# Comparing antibody Fv designs against PriB

The target is replication restart protein PriB: MVTTNRLVLSGTVCKTPVRKVSPSGIPHCQFVLEHRSTQQEAGFSRQTWCRMPIVVSGQQSQALTHSITVGSQLTVEGFISCHQGRNGLNKLVLHAEQIEFIDSGD

The starting Fv, with its heavy and light chains each numbered sequentially: VH: EVQLVQSGAEVKKPGSSVKVSCKASGYIFSHYSISWVRQAPGQGLEWMGEIVPLFGRTYYAQKFQGRVTITADESTSTAYMELSSLRSEDTAVYYCARTLFFTGYLPYWGQGTLVTVSS VL: NFMLTQPHSVSESPGKTVTISCTRSSGSILSDYLQWYQQRPGSAPTTVIHRDNNRPSGVPDRFSGSIDSSSNSASLTISGLKTEDEADYYCQSYDFSTRLTVFGGGTKLTVL

Folding the sequences together gives this model.
Amino acid sequence: MVTTNRLVLSGTVCKTPVRKVSPSGIPHCQFVLEHRSTQQEAGFSRQTWCRMPIVVSGQQSQALTHSITVGSQLTVEGFISCHQGRNGLNKLVLHAEQIEFIDSGD
Amino acid sequence: EVQLVQSGAEVKKPGSSVKVSCKASGYIFSHYSISWVRQAPGQGLEWMGEIVPLFGRTYYAQKFQGRVTITADESTSTAYMELSSLRSEDTAVYYCARTLFFTGYLPYWGQGTLVTVSS
Amino acid sequence: NFMLTQPHSVSESPGKTVTISCTRSSGSILSDYLQWYQQRPGSAPTTVIHRDNNRPSGVPDRFSGSIDSSSNSASLTISGLKTEDEADYYCQSYDFSTRLTVFGGGTKLTVL
Repeated sequence: MVTTNRLVLSGTVCKTPVRKVSPSGIPHCQFVLEHRSTQQEAGFSRQTWCRMPIVVSGQQSQALTHSITVGSQLTVEGFISCHQGRNGLNKLVLHAEQIEFIDSGD
Repeated sequence: EVQLVQSGAEVKKPGSSVKVSCKASGYIFSHYSISWVRQAPGQGLEWMGEIVPLFGRTYYAQKFQGRVTITADESTSTAYMELSSLRSEDTAVYYCARTLFFTGYLPYWGQGTLVTVSS
Repeated sequence: NFMLTQPHSVSESPGKTVTISCTRSSGSILSDYLQWYQQRPGSAPTTVIHRDNNRPSGVPDRFSGSIDSSSNSASLTISGLKTEDEADYYCQSYDFSTRLTVFGGGTKLTVL
């Protein structure tokens, strides 16, 4: 089935979240999650990293998004989409549907 | 210190409903999920469902779909489980547990609430 | 969904080693993390192993967890058995695709 669009990513918030309210009154919180890990690929260790733009939309998410700051460690699940930026370049954005804070030792 | 404190024991008649509370302390309530797990006398643990406070999202075991409602009130840091259309086989100890959503691990449990369903 | 199957009971003498199995019915045991809980009568469960083989702080190192992918099972091993280890033990895993938690049926450990 070609309808699946799910990404799970853990990381650290590396830029101050920006909060906006759309004209329809929908709140949005935008931040960037920096991921770093070592993965196994074809029998070899590979170090990976990325910075993923995250958007959290909707009134029901408001309380948790106020807890998100630079240095917050999170796991985020959602769907990805490309968005055309102000300069015409596409960027990949993770639309969050689930977020969990990572405790030390979890 | 993380604590989950549940409401007291209840005696109910068949066909009625019960609502058990679970008050959380020692952490930021919205950061973690809460699961409900029951245990009939002499029986094993049975997962009923969970709530993720971030989006108010709930997940229910199919056995309880349609009879269970799990809710949370962030202002009081309290989760609730309501089970309707009670039957004698619903007699059990009901636990709440703080859950890591992405791994399913349940590191902290409430003390349990005995619900007895009898005529 | 999958099921987790445990033996109904196991027994062993103090000082010996016991192993409690937990077999997953469908899908790979490697797909999802597996936990082990101890429950004494009248008490809530407490964790002895999480994420397959990790002991939380305060759990004695005589408790260990392992995964055997060839038999699609997990094991809880308790060495140097003490009478205080007599309890019910549950394995638990999480079906990530459906977000549903699964418990094994439980194993009563008797220390003779």

All structures and binding effects described here are computed predictions, not measurements.

## Design 1: light R99H

Problem: Light R99 forms a salt bridge with target E77 in the starting design, our first reference. Would R99H tighten or loosen the grip?

Solution: Neither, the prediction suggests, so the reference stays. Histidine only grazes target E77, and heavy R98 loses its salt bridge to target D103. Neither bridge seems essential here.

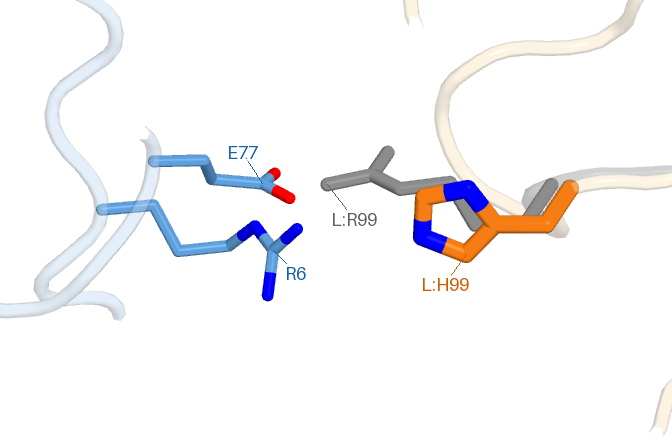
Light R99H near target R6 and E77, with the old side chain gray, the new one orange and target residues blue. Only one of the repeated predictions is pictured each time, with dashes for its possible hydrogen bonds; the text counts only contacts that most of the models share.

## Design 2: heavy F102Y

Problem: Heavy F102, in CDR-H3, nestles against target V8, T75, E77, Q98 and E100. How does the F102Y variant compare in affinity?

Solution: It is predicted to fall short of the reference. Its pose is uncertain, but the added hydroxyl may be hard to accommodate against these target strands.

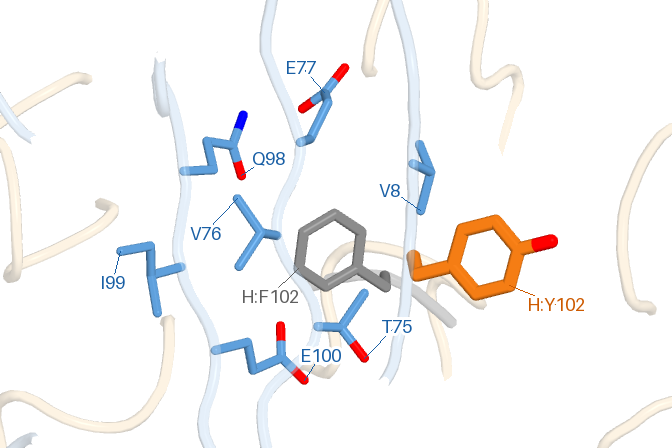
Heavy F102Y among target V8, T75, E77, Q98 and E100.

## Design 3: heavy T99R and L100I

Problem: Heavy T99 brushes target E100, while heavy L100 rests on target E100 and D106. What would you expect T99R with L100I to do to binding?

Solution: Probably weaken it, by the prediction. No reliable pose emerges. Arginine's bulk or isoleucine's branching could disturb CDR-H3, but their effects cannot be separated.

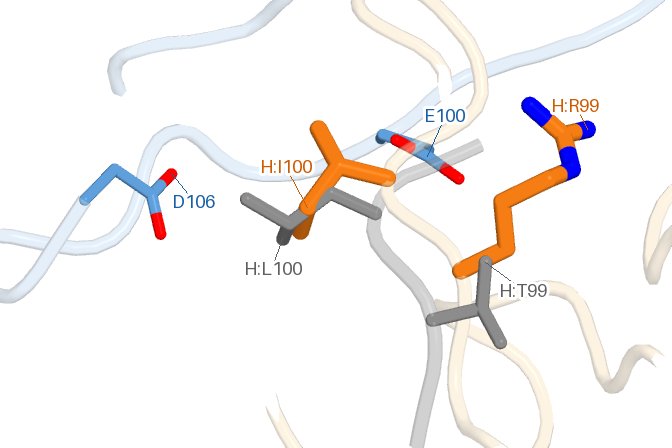
Heavy T99R and L100I with target E100 and D106.

## Design 4: heavy L54Y and L100Y

Problem: Heavy L54, in CDR-H2, lies against target S61, Q98 and I99, and heavy L100 against target E100 and D106. Does replacing both with tyrosine improve binding?

Solution: No, predicted binding is worse. Neither ring can be placed with confidence, and either could be too large for the space its leucine fills.

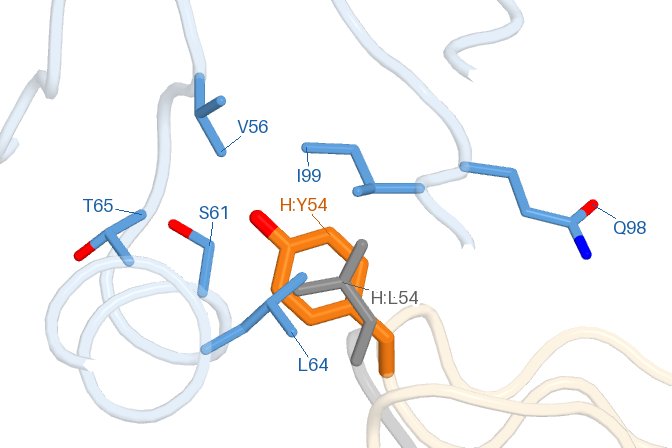
Heavy L54Y near target S61, L64, Q98 and I99.

## Design 5: light H50Q

Problem: Light H50, a framework residue, has no consistent contact with PriB. Will H50Q let the binder engage more strongly?

Solution: No, about as strongly in the model, and the reference stands. Glutamine just reaches target D106, while heavy F55 slips off target S61. The position may be too peripheral for this swap to matter.

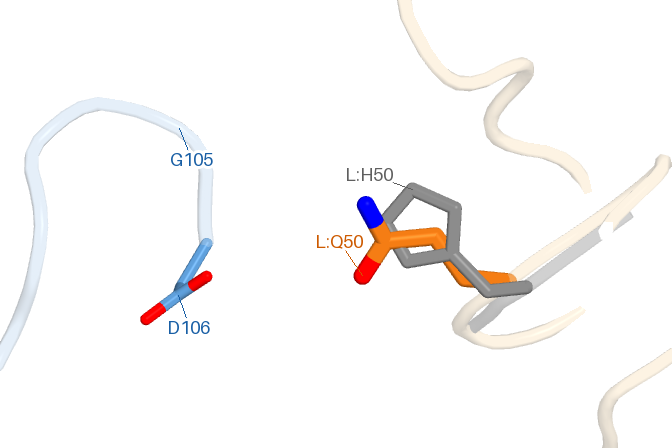
Light H50Q beside target G105 and D106.

## Design 6: heavy L54Y

Problem: Return to heavy L54 and its packing against target S61, Q98 and I99. Would L54Y alone tighten or loosen the grip?

Solution: Loosen it, as computed. The pose is again unresolved, but this change is now unfavorable by itself, suggesting that the site suits a compact aliphatic side chain.

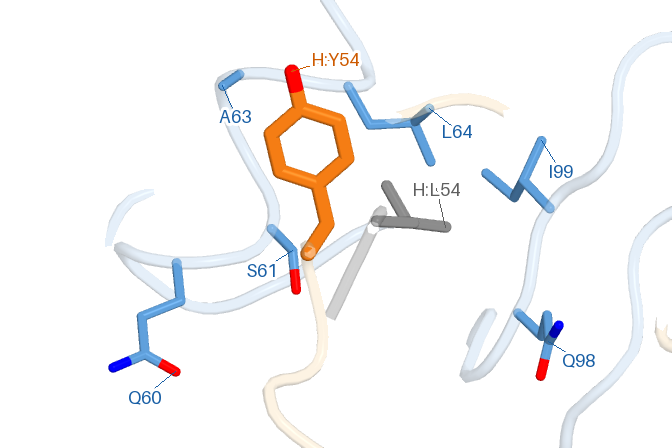
Heavy L54Y with target Q60, S61, L64, Q98 and I99.

## Design 7: heavy L54K and T99S

Problem: Heavy L54 sits on target S61, Q98 and I99, and heavy T99 skims target E100. How does a variant with L54K and T99S compare?

Solution: Its predicted affinity falls below the reference's, with no dependable pose. Putting a charge where leucine packs is plausibly costly, though the serine may contribute.

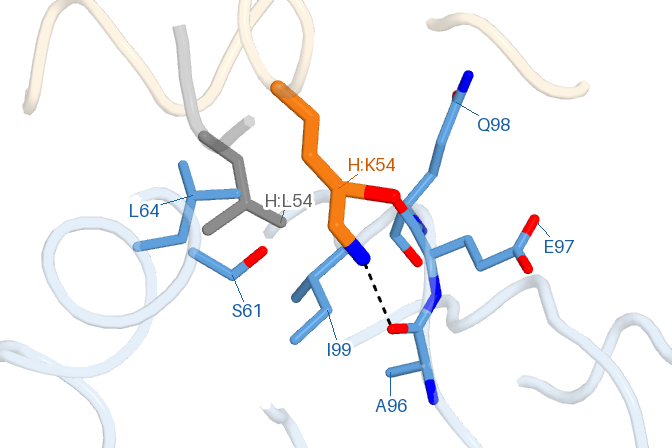
Heavy L54K near target S61, E97, Q98 and I99.

## Design 8: heavy Y32K

Problem: Heavy Y32, in CDR-H1, hydrogen-bonds to target D103. What, if anything, would you expect Y32K to do to binding strength?

Solution: Probably strengthen it, and by a large predicted margin. This becomes the reference. Lysine forms salt bridges with target D103 and D106, lies along target E100 and hydrogen-bonds to the backbone of target F101. A flexible, positive side chain appears to complement this acidic tail much better than a neutral ring.

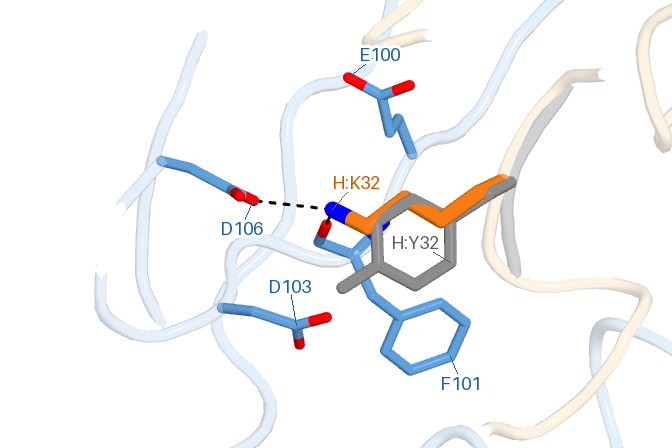
Heavy Y32K with target E100, F101, D103 and D106.

## Design 9: heavy F55Y and light F96R

Problem: In the new reference, heavy F55 leans on target S61, and light F96 on target V8. Does heavy F55Y with light F96R improve binding?

Solution: Yes, in the prediction, and both changes carry forward. Tyrosine hydrogen-bonds to the backbone of target S57 and packs against target Q60 and S61. The arginine finds no lasting partner, while heavy Y59 gains a hydrogen bond to target Q98. The added bonds may explain the gain, but neither change can take the credit alone.

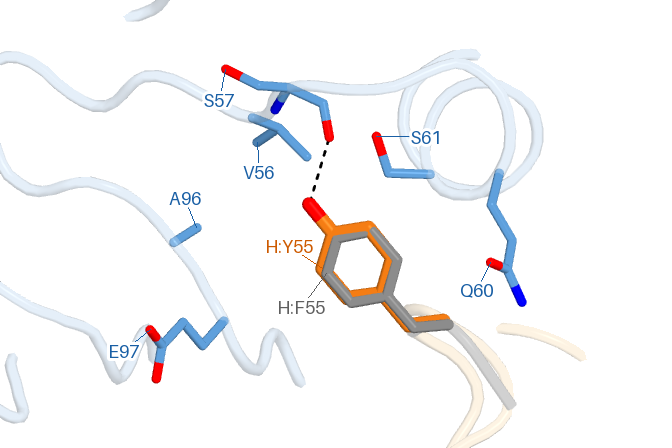
Heavy F55Y near target S57, Q60 and S61.

## Design 10: heavy R98N

Problem: Heavy R98, at the base of CDR-H3, forms a salt bridge with target D103. Will R98N make the binder engage more strongly?

Solution: No, less strongly, as modelled. Asparagine holds no contact with PriB, and heavy K32 stops packing against target E100. Since design 1 loses the same bridge harmlessly, arginine's charge or its support of the loop may matter more than that pairing.

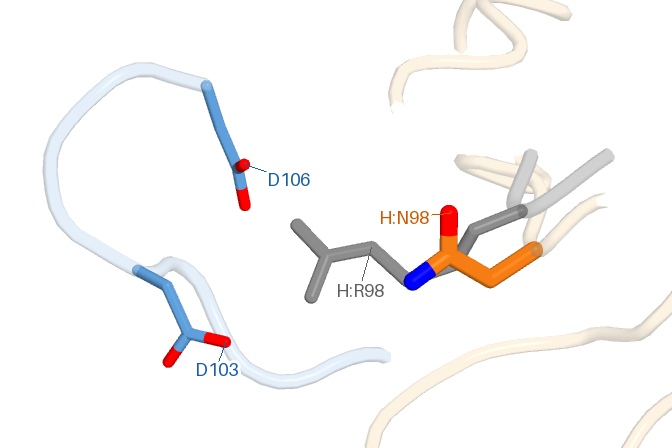
Heavy R98N with target D103 and D106.

## Design 11: heavy H31D and F102Y

Problem: Heavy H31 hydrogen-bonds to target S67 and rests against target F101. Heavy F102 covers target V8, T75, E77, Q98 and E100. Would H31D with F102Y tighten or loosen the grip?

Solution: Loosen it greatly, the prediction says, leaving no trustworthy pose. F102Y is already unfavorable in design 2, and aspartate may add repulsion from the acidic tail, though its share is unknown.

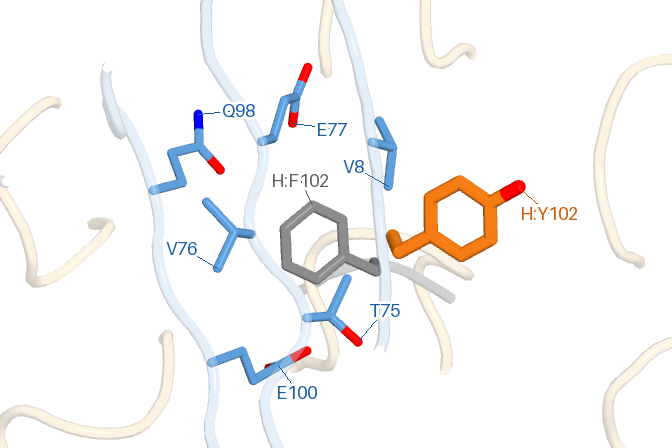
Heavy F102Y beside target V8, T75, E77, Q98 and E100.

## Design 12: light Y94K

Problem: Light Y94, in CDR-L3, makes no sustained contact with PriB. How does the Y94K variant compare in affinity?

Solution: It is predicted to outperform the reference and takes its place. Lysine makes no sustained contact either, and heavy K32 loses its packing against target E100, so the contacts do not explain the gain. Longer-range attraction to the acidic site is one possibility.

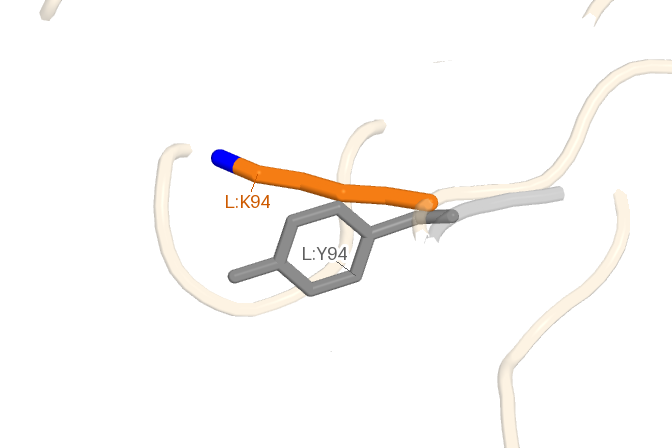
Light Y94K, with no target residue close enough to draw.

## Design 13: heavy P53L

Problem: Heavy P53, in CDR-H2, lightly touches target L64. What would you expect P53L to do to binding?

Solution: Probably weaken it, according to the model. Leucine has no stable contact, although heavy L54 gains packing against target L64, and heavy Y55 against target E97. These contacts leave the loss unexplained; proline's rigidity may help shape the loop.

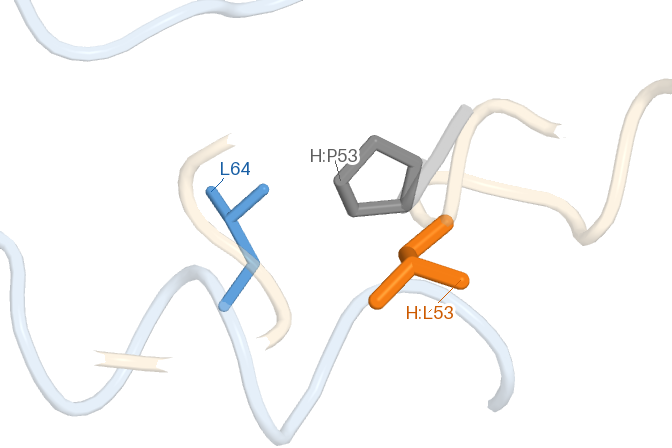
Heavy P53L beside target L64.

## Design 14: heavy Y55V and F102Y

Problem: Heavy Y55 packs against target Q60 and S61 and hydrogen-bonds with target S57 and Q60. Heavy F102 still covers target V8, T75, E77, Q98 and E100. Does Y55V with F102Y improve binding?

Solution: No, computed binding worsens. Valine keeps only the packing against target Q60, and the new tyrosine only that against target V8 and T75. Heavy R57 loses its hydrogen bond to the backbone of target E97. Extra packing by heavy K32, V52 and L54 apparently cannot compensate, and both changes may share the blame.

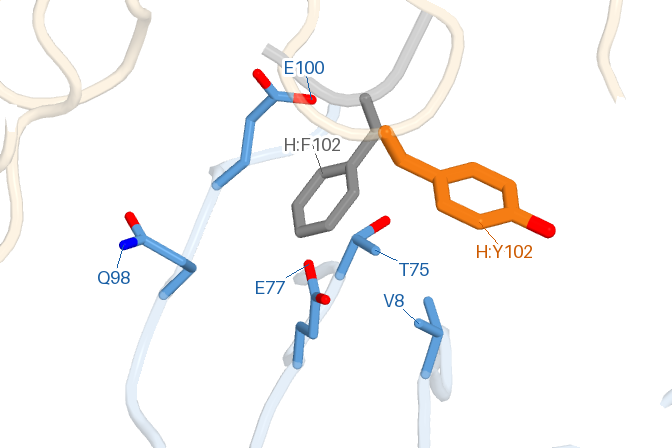
Heavy F102Y with target V8, T75, E77, Q98 and E100.

## Design 15: heavy Y59W and light R99G

Problem: Heavy Y59 hydrogen-bonds to target Q98, and light R99 pairs with target E77. Will heavy Y59W with light R99G let the binder engage more strongly?

Solution: No, weaker engagement is predicted. Tryptophan scarcely meets target Q98, and glycine loses the salt bridge. Heavy L54 trades target S61, E97 and Q98 for L64, while heavy V52 and Y55 pick up target Q98. Design 1 tolerates losing the bridge, which casts suspicion on tryptophan, but glycine could also loosen CDR-L3.

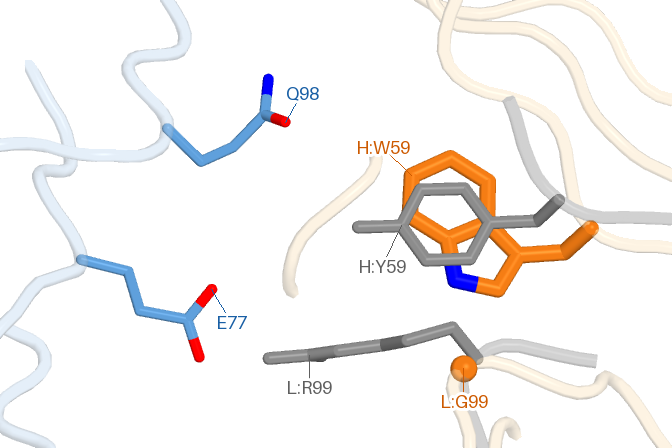
Heavy Y59W and light R99G with target E77 and Q98.

## What PriB wants from a binder

Design 12 is the best overall, with far better predicted binding than the start. It carries heavy Y32K and F55Y, plus light F96R and Y94K.

Its sequence: VH: EVQLVQSGAEVKKPGSSVKVSCKASGYIFSHKSISWVRQAPGQGLEWMGEIVPLYGRTYYAQKFQGRVTITADESTSTAYMELSSLRSEDTAVYYCARTLFFTGYLPYWGQGTLVTVSS VL: NFMLTQPHSVSESPGKTVTISCTRSSGSILSDYLQWYQQRPGSAPTTVIHRDNNRPSGVPDRFSGSIDSSSNSASLTISGLKTEDEADYYCQSKDRSTRLTVFGGGTKLTVL

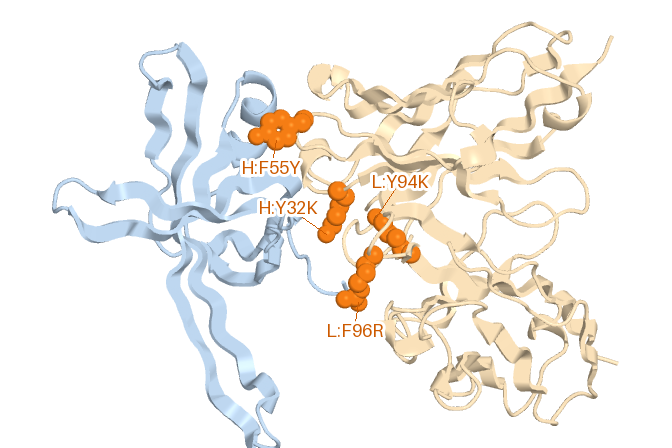
The final complex, with PriB pale blue, the binder pale orange and side chains that differ from the start as orange spheres.

The predictions favor positive charge facing target D103 and D106, above all lysine at heavy 32, with arginine retained at heavy 98. They also favor lysine at light 94, without a direct contact to explain it.

Against the target's strands, they favor leucine at heavy 54 and phenylalanine at heavy 102, with proline kept at heavy 53. Around this packing, the best design draws hydrogen bonds from heavy H31, Y55, R57 and Y59 and from the backbone of heavy F101, while heavy L100 rests against target D106.

The predictions argue against tyrosine at heavy 54 or 102, leucine at heavy 53 and asparagine at heavy 98. More tentatively, since these appear only in paired changes, they discourage aspartate at heavy 31, lysine at heavy 54, valine at heavy 55 and tryptophan at heavy 59.